Interviewer: What surface does this antibody Fv cover?

Designer: A largely helical patch, with an adjoining loop, on the roadkill-like protein of Schistocerca. It mixes exposed acidic side chains with hydrophobic ones. Every structure and outcome here is a model's prediction, not a measurement.

Interviewer: The target sequence is: MSPAKTICMSECKDLGSLLDADFGMVTLVSGNTRLVVHKAVLEARSPVFAAMLQDMLEDGSDQLSIPDVEGPVLQRLVGYMYTLRLSQLQGLGPQLLAVADRYGVVGLRALCEQLLDVENEDD

The starting Fv is: VH: QVQLVQSGAEVKKPGSSVKVSCKASGGNFSKDAIHWVRQAPGQGLEWIGRIIISKDITNYNQKFKGRATITADKSTSTAYMELSSLRSEDTAVYYCARYGDNSQSGLGYWGQGTLVTVSS VL: QIQLTQSPSSLSASVGDRVTITCSASSSIRAVYWYQQKPGKAPKAWIYYSWILVSGVPSRFSGSGSGTDYTLTISSLQPEDFATYYCQQRRMTLWTFGGGTKVEIK

Here is the predicted structure of the unmutated complex.
């Protein structure tokens, strides 16, 4: 069963590219967390993931190990890359900001900064 | 448990060849890649090349073009590196190495090294 | 072919010091990979993709950089950290190592 095909909503309107297994999926691994995601989404949202995908393919691997991104942070990162939305930080703001910067996900960095400012203003 | 065991030290004359073996145990040799790296006495690390065993693809440092040959024997789980037309500057410890838990982390498992001495 | 220049070639520092070593590429690369080597031993993979620590590497180590300029930093040097550190790149299946930085502890 491939749960990733149901995740690619509004950003995957060209479904023809998803029907070809050679363009398809990669597993992101951090500890016990495993997320199967579309390569095209990673390439579109992060120049760092795009480069890592090229290294992975040249080295004959089928997984990306990213232990520097803990599972809950990874889930929110991937969620943003698919939806381009993040409404609340739930205590993960500093980690998400660092990861957004590290992986070149510029829109997520800006959202994290805005949400951190709002949370701090309520003090 | 992943291990890489290399053949023993060799003393060679200039102009001859050496073939160093690297026997792997543990992991899946057929789906692995084996790299060769050397280190001359007191010097840094120098990449020689690699073989991606499942695809029988080799890549070489251009410095060794025409002199280095990397092969693998799936039936014995053994990789080989042969260096021909040896010179005194080829005196080095030769390591085989493979990826760690994933290829992104680089060369995580190394053999013990094989000293090759080239002298008259 | 991309050349990696490490600086300094050697250094001496005291336990507890902050140590930074650099790796500069002759043209832009995707990332650097760091290896630690102690005398008489095979190298160990240490940091990959510029900032990700290999499992078991102490958190006092960190990496950073982009483009042509990369660093490895030890925030508080320990006696077991004396070693030679090599940076490495692998653009287009061609792997290259830097010349190494020897870290000595007094």
């Amino acid at each position: 069963m491939s749960p990733a095909k149901t995740i690619c909503m509004s950003e995957c309107k060209d479904l023809g590219s998803l029907l070809d297994a050679d363009f398809g999926m990669v597993t992101l691994v951090s500890g016990n967390t495993r997320l199967v995601v579309h390569k095209a989404v990673l390439e579109a949202r992060s120049p760092v993931f795009a480069a890592m995908l090229q290294d992975m393919l040249e080295d004959g691997s089928d997984q990306l190990s990213i232990p520097d991104v803990e599972g809950p942070v990874l889930q929110r990162l991937v969620g943003y890359m698919y939806t381009l939305r993040l409404s609340q930080l739930q205590g993960l703001g500093p980690q998400l900001l660092a990861v957004a910067d590290r992986y070149g996900v510029v829109g997520l960095r800006a959202l994290c900064e805005q949400l951190l400012d709002v949370e701090n203003e309520d003090d | 448990q992943v291990q890489l065991v290399q053949s023993g030290a060799e003393v060679k004359k200039p102009g001859s060849s050496v073939k160093v073996s690297c026997k792997a145990s543990g992991g899946n040799f057929s789906k692995d890649a084996i790299h060769w790296v050397r280190q001359a006495p007191g010097q840094g690390l120098e990449w020689i090349g690699r073989i991606i065993i499942s695809k029988d693809i080799t890549n070489y440092n251009q410095k060794f073009k025409g002199r280095a040959t990397i092969t693998a024997d799936k039936s014995t789980s053994t990789a080989y590196m042969e260096l021909s037309s040896l010179r005194s500057e080829d005196t080095a410890v030769y390591y085989c190495a493979r990826y760690g838990d994933n290829s992104q982390s680089g060369l995580g498992y190394w053999g013990q090294g094989t000293l090759v001495t080239v002298s008259s | 072919q991309i050349q990696l220049t490490q600086s300094p070639s050697s250094l001496s520092a005291s336990v507890g010091d902050r140590v930074t070593i650099t790796c500069s590429a002759s043209s832009s690369i995707r990332a650097v990979y760091w290896y630690q080597q102690k005398p008489g031993k095979a190298p160990k993979a240490w940091i990959y993709y510029s900032w990700i620590l290999v499992s078991g590497v102490p958190s006092r180590f960190s990496g950073s950089g982009s483009g042509t300029d990369y660093t490895l930093t030890i925030s508080s040097l320990q006696p077991e950290d004396f070693a030679t550190y090599y940076c490495q790149q692998r653009r287009m299946t061609l792997w290259t190592f830097g010349g190494g930085t020897k870290v000595e502890i007094k």

How do they meet?

Designer: H: and L: mark the binder's heavy and light chains, target residues have no prefix, and numbering is sequential along each chain. H:R50, H:Y99 and L:R90 surround D59, while L:R30 forms salt bridges with D55 and E58. CDR-H3 lies along L64 and S65, and CDR-L2 covers the area around V48, M52 and Y103.

Interviewer: What does H:Q104->P do in CDR-H3?

Designer: It ranks far better than the start and becomes the incumbent. Glutamine rests on L64 and hydrogen-bonds to the S65 backbone, whereas proline nestles against M52, D55 and L64. H:S103 gains a backbone-to-backbone bond with S65, and both it and H:S105 bond to D59, although H:R50 lets go of E58 and D59. The rigid ring probably sets a favorable loop shape.

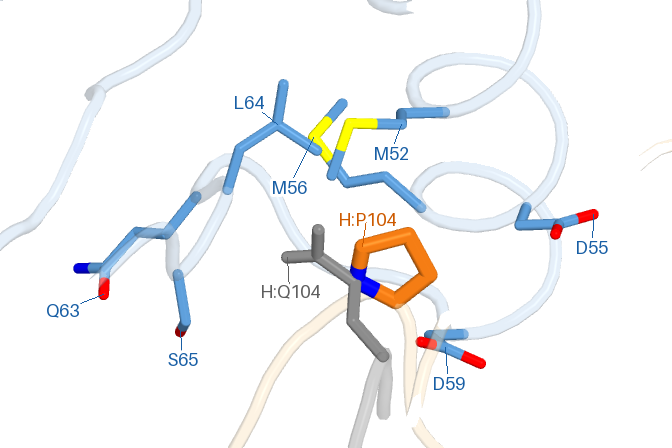
H:Q104->P, with the old side chain in gray, the new one in orange, and target residues including M52, D55 and L64 in blue. Dashes in these pictures mark polar contacts in a single prediction; the description keeps to bonds found in a majority of the models.

Interviewer: And lysine there, H:P104->K?

Designer: That variant scores far below the incumbent. The model cannot place it reliably, so the new contacts are unknown. A long, charged chain plausibly substitutes poorly for a compact ring beside M52 and L64.

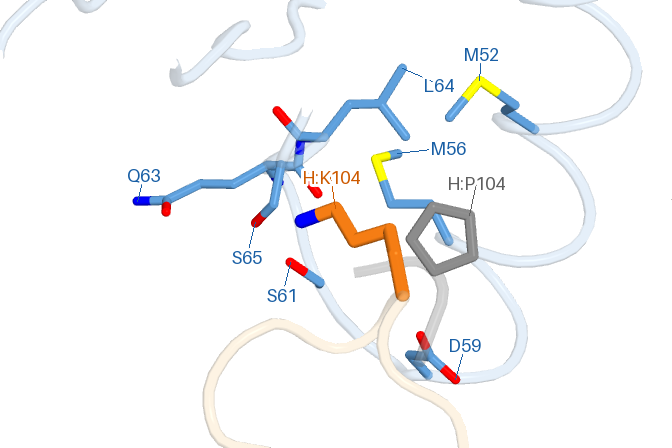
H:P104->K, laid onto the earlier pose near M52, D59 and L64.

Interviewer: What about its neighbor, H:S105->D?

Designer: By the model, it is far less likely to bind. The serine's backbone bonds to D59, while the variant has no dependable pose. Repulsion between the new carboxylate and D59 is a reasonable guess.

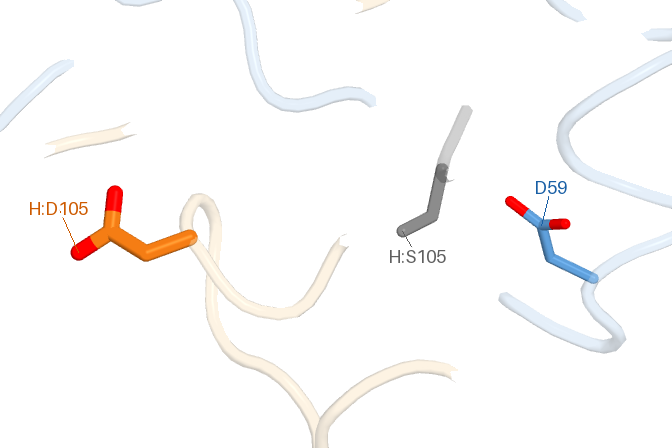
H:S105->D, laid onto the earlier pose beside D59.

Interviewer: How does H:P104->K/L:Y48->S/L:Y49->W/L:W51->Y fare?

Designer: It ranks far worse, with no trustworthy placement. In the incumbent, framework residue L:Y48 bonds to the S65 backbone. In CDR-L2, L:Y49 holds M52, and L:W51 lies against V48, R102 and Y103. The lysine is very damaging alone, so the light-chain mutations cannot be judged separately.

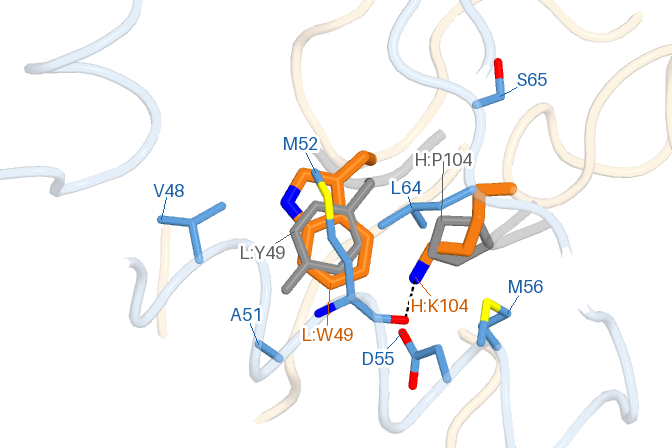
H:P104->K/L:Y49->W, with V48, A51, M52 and L64.

Interviewer: What about a small side chain, H:P104->S?

Designer: It is far inferior by the score. Serine bonds to the S65 backbone but gives up proline's packing. The bonds gained by H:S103 and H:S105 vanish and H:R50 returns to E58 and D59, much as at the start. Small size apparently cannot replace the ring.

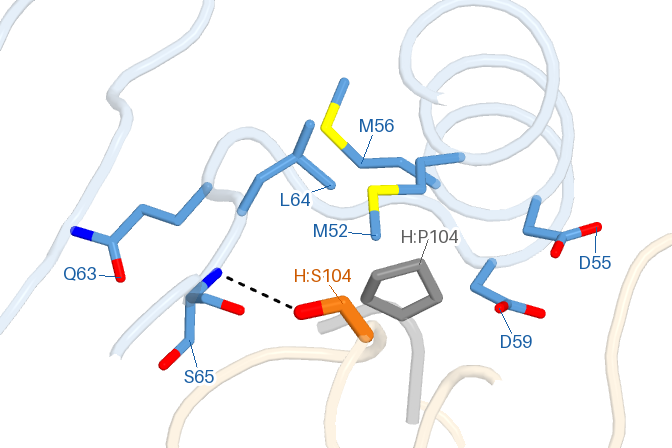
H:P104->S, with M52, D55, L64 and S65.

Interviewer: What happens with L:M92->D in CDR-L3?

Designer: It scores above the incumbent and takes its place. Methionine has no stable contact, and aspartate only grazes E58, another acid. The contacts do not explain this gain.

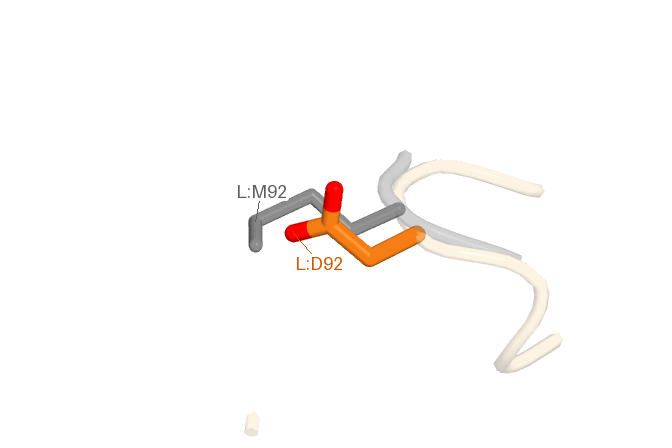
L:M92->D, with no target residue near enough to draw.

Interviewer: And H:A33->P/H:I52->R/H:N102->D/L:W51->R, spanning the heavy-chain CDRs and CDR-L2?

Designer: This variant ranks better, and all four mutations carry forward. The pose shifts. H:P33 and H:R52 now press against D59, where their predecessors make no lasting contact, and the arginine bonds to its backbone. H:D102 stays peripheral. L:R51 trades tryptophan's contacts with V48, D68 and Y103 for a salt bridge to D101, still leaning on R102.

Meanwhile, H:R50 and H:Y99 regain bonds to D59, and H:S103 loses its hydrogen bonds. Arginines plausibly suit these acidic spots, but no single mutation can take the credit.

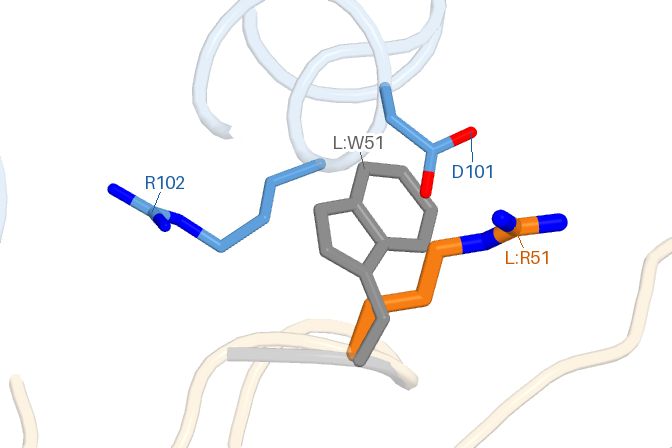
L:W51->R beside D101 and R102, with the old binder laid onto the new pose.

Interviewer: How about L:R30->I/L:Y49->F/L:R51->L/L:T93->R, across the light-chain CDRs?

Designer: The model rates it far less likely to bind and settles on no pose. The mutations remove the charges that pair L:R30 with D55 and E58 and L:R51 with D101, along with the hydroxyl of L:Y49, a hydrogen-bond partner of D55. L:T93 only skims E58 beforehand. Losing those polar partners probably matters, though their shares are unknown.

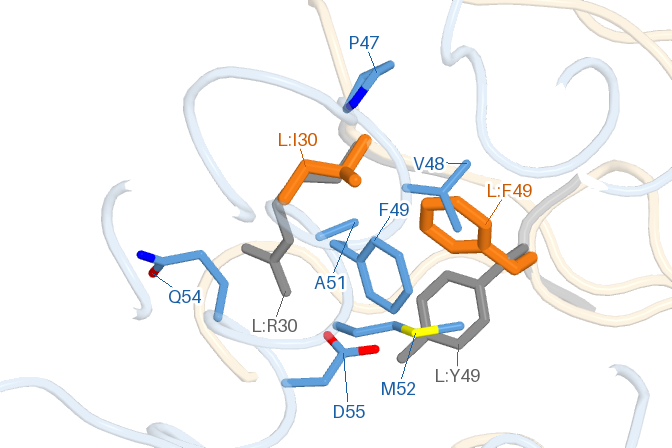
L:Y49->F/L:R30->I, laid onto the earlier pose near V48, A51, Q54 and D55.

Interviewer: What comes of H:D101->S/H:S105->H/L:I52->V/L:T93->D?

Designer: It ranks worse. The two CDR-H3 positions keep similar contacts. In CDR-L2, the shorter valine retains D68 and R102 but no longer reaches Y103. L:D93 gains a backbone bond to E58, yet puts negative charge near E58 and D59. Either lost packing or repulsion could contribute.

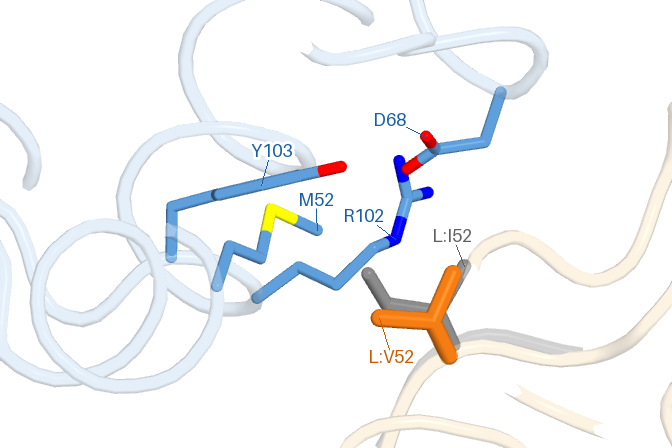
L:I52->V, with D68, R102 and Y103.

Interviewer: And L:R91->K in CDR-L3?

Designer: It scores about level with the incumbent, which stays. Both residues are positive and merely brush E58, so little changes at the interface.

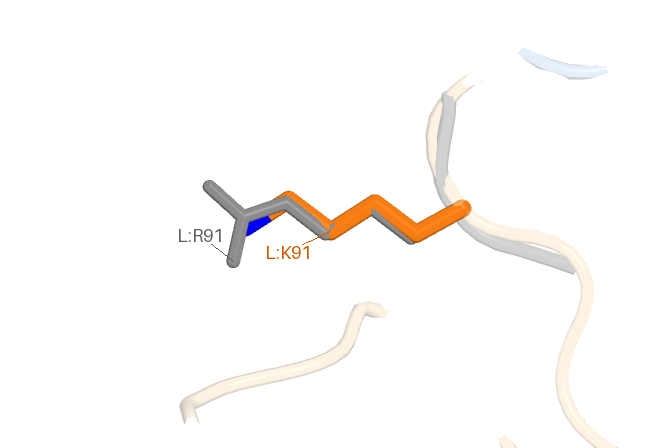
L:R91->K, with no target residue within drawing distance.

Interviewer: What does L:D92->N do next door?

Designer: The ranking is essentially unchanged, and aspartate stays. Both residues bond to E58 through the backbone. Asparagine removes the close pairing of like charges and L:T93 gains a backbone bond to E58, but L:R30 loses its salt bridge there. These effects may cancel, and negative charge seems unnecessary at this position.

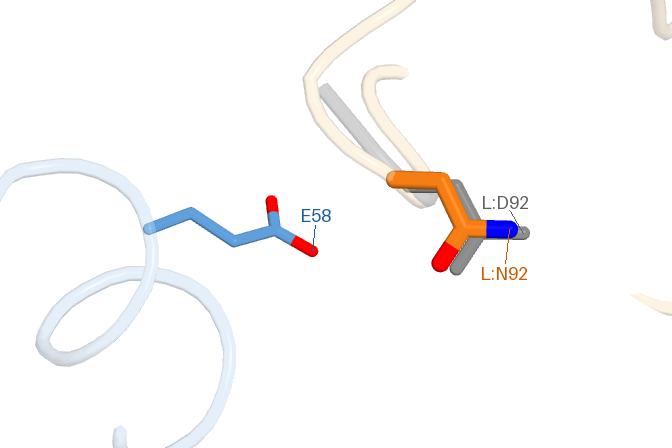
L:D92->N beside E58.

Interviewer: How does H:R52->A/H:S54->L/H:D102->P/H:P104->S compare, in CDR-H2 and CDR-H3?

Designer: It falls far below the incumbent in score. Alanine abandons arginine's hold on D59. H:S104 only lightly meets M52 and S65, whereas H:P104 in the incumbent sits against S65 and P67. The new H:P102 takes up that packing, and H:L54 just reaches G60. Serine at H:104 is costly alone in the earlier background, so it is a suspect, as is the missing arginine.

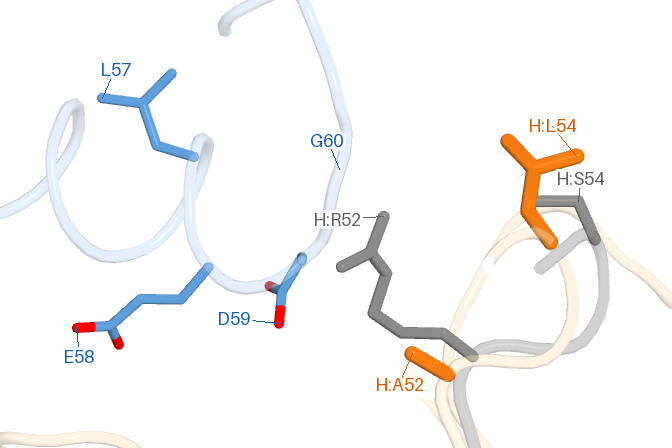
H:R52->A/H:S54->L, with L57, E58, D59 and G60.

Interviewer: What about H:Y99->R in CDR-H3?

Designer: By the score, it is inferior. Tyrosine both lies against D59 and hydrogen-bonds to it, while arginine makes only a glancing contact with S65. H:R52 also loses its bond to the D59 backbone, and new bonds to S65 and D55 elsewhere apparently fail to compensate. Positive charge seems useful only where it can reach a partner.

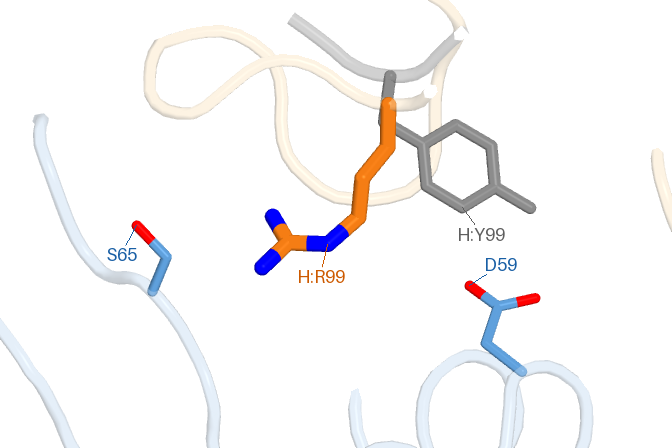
H:Y99->R, with D59 and S65.

Interviewer: And L:I52->Y in CDR-L2?

Designer: That ranks far worse. Isoleucine fits against D68, R102 and Y103, and with tyrosine the placement becomes uncertain. The ring may be too bulky. Since valine falls short of Y103, the site may prefer an intermediate size.

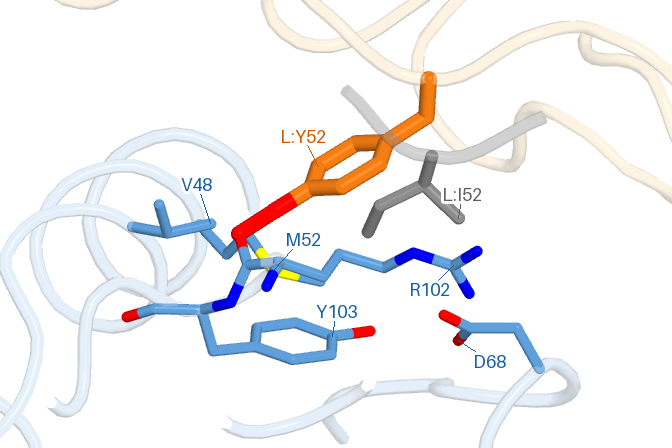
L:I52->Y, with V48, D68, R102 and Y103.

Interviewer: What is the effect of L:R90->L in CDR-L3?

Designer: The variant is far less likely to bind, by the model. Leucine still touches D55 but cannot form arginine's salt bridges to D55 and D59. L:T93 gains a backbone bond to E58, seemingly too little in return. This points to the charge itself as important.

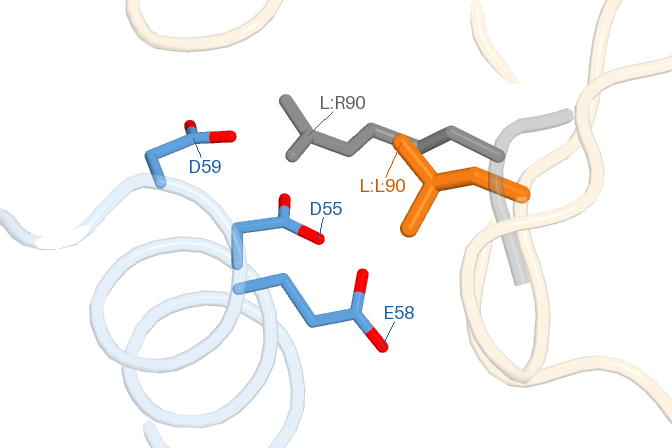
L:R90->L, with D55, E58 and D59.

Interviewer: How does an aromatic side chain fare in H:P104->W?

Designer: It scores far below the incumbent. Tryptophan leans on M52 instead of S65 and P67, and L:I52 loses contact with D68 and Y103. Its bulk may displace the binder, and like glutamine, lysine and serine, it lacks proline's backbone constraint.

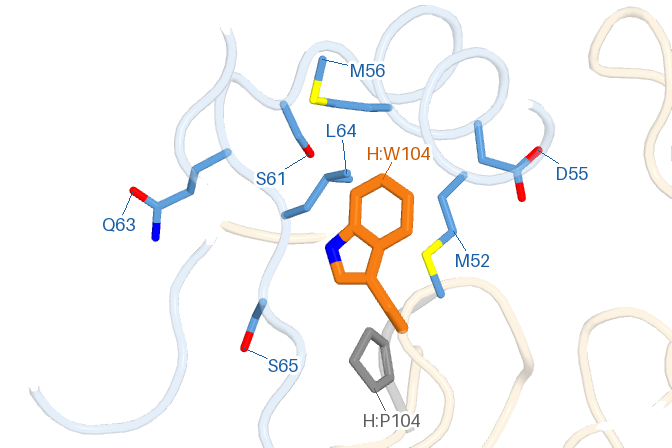
H:P104->W, with M52, D55, L64 and S65.

Interviewer: Which design ranks best overall?

Designer: The one carrying H:A33->P/H:I52->R/H:N102->D/H:Q104->P/L:W51->R/L:M92->D. It ranks far better than the start, and its interface is confidently predicted.

Its sequence is: VH: QVQLVQSGAEVKKPGSSVKVSCKASGGNFSKDPIHWVRQAPGQGLEWIGRIRISKDITNYNQKFKGRATITADKSTSTAYMELSSLRSEDTAVYYCARYGDDSPSGLGYWGQGTLVTVSS VL: QIQLTQSPSSLSASVGDRVTITCSASSSIRAVYWYQQKPGKAPKAWIYYSRILVSGVPSRFSGSGSGTDYTLTISSLQPEDFATYYCQQRRDTLWTFGGGTKVEIK

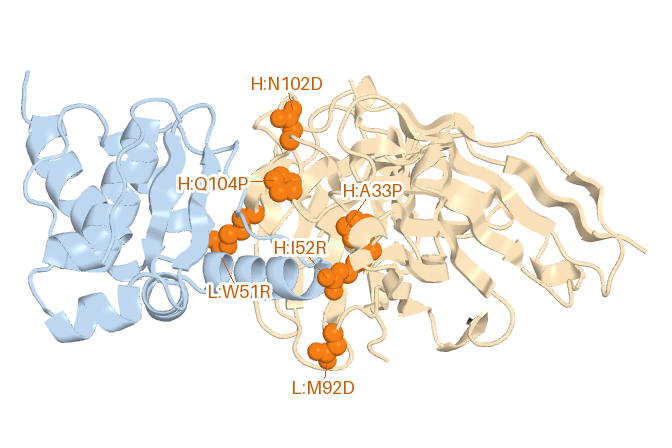
The whole final complex, with the target in pale blue, the binder in pale orange, and side chains that differ from the start as orange spheres.

Interviewer: What does this target want from a binder?

Designer: The predictions favor well-placed partners for D55, E58 and D59. The clearest cases are the positive charge of L:R90 and the ring and hydroxyl of H:Y99. L:R30, H:R50 and H:R52 add arginines around the same acids, and L:R51 pairs with D101, though none of these is tested alone. For shape, the predictions favor proline at H:104 and a medium-sized aliphatic side chain at L:52, while L:Y49 covers V48, A51 and M52. L:91 and L:92 tolerate conservative swaps.

They disfavor replacing that proline, putting an acid at H:105, crowding L:52 with an aromatic ring, and trading salt-bridging arginines for hydrophobic residues.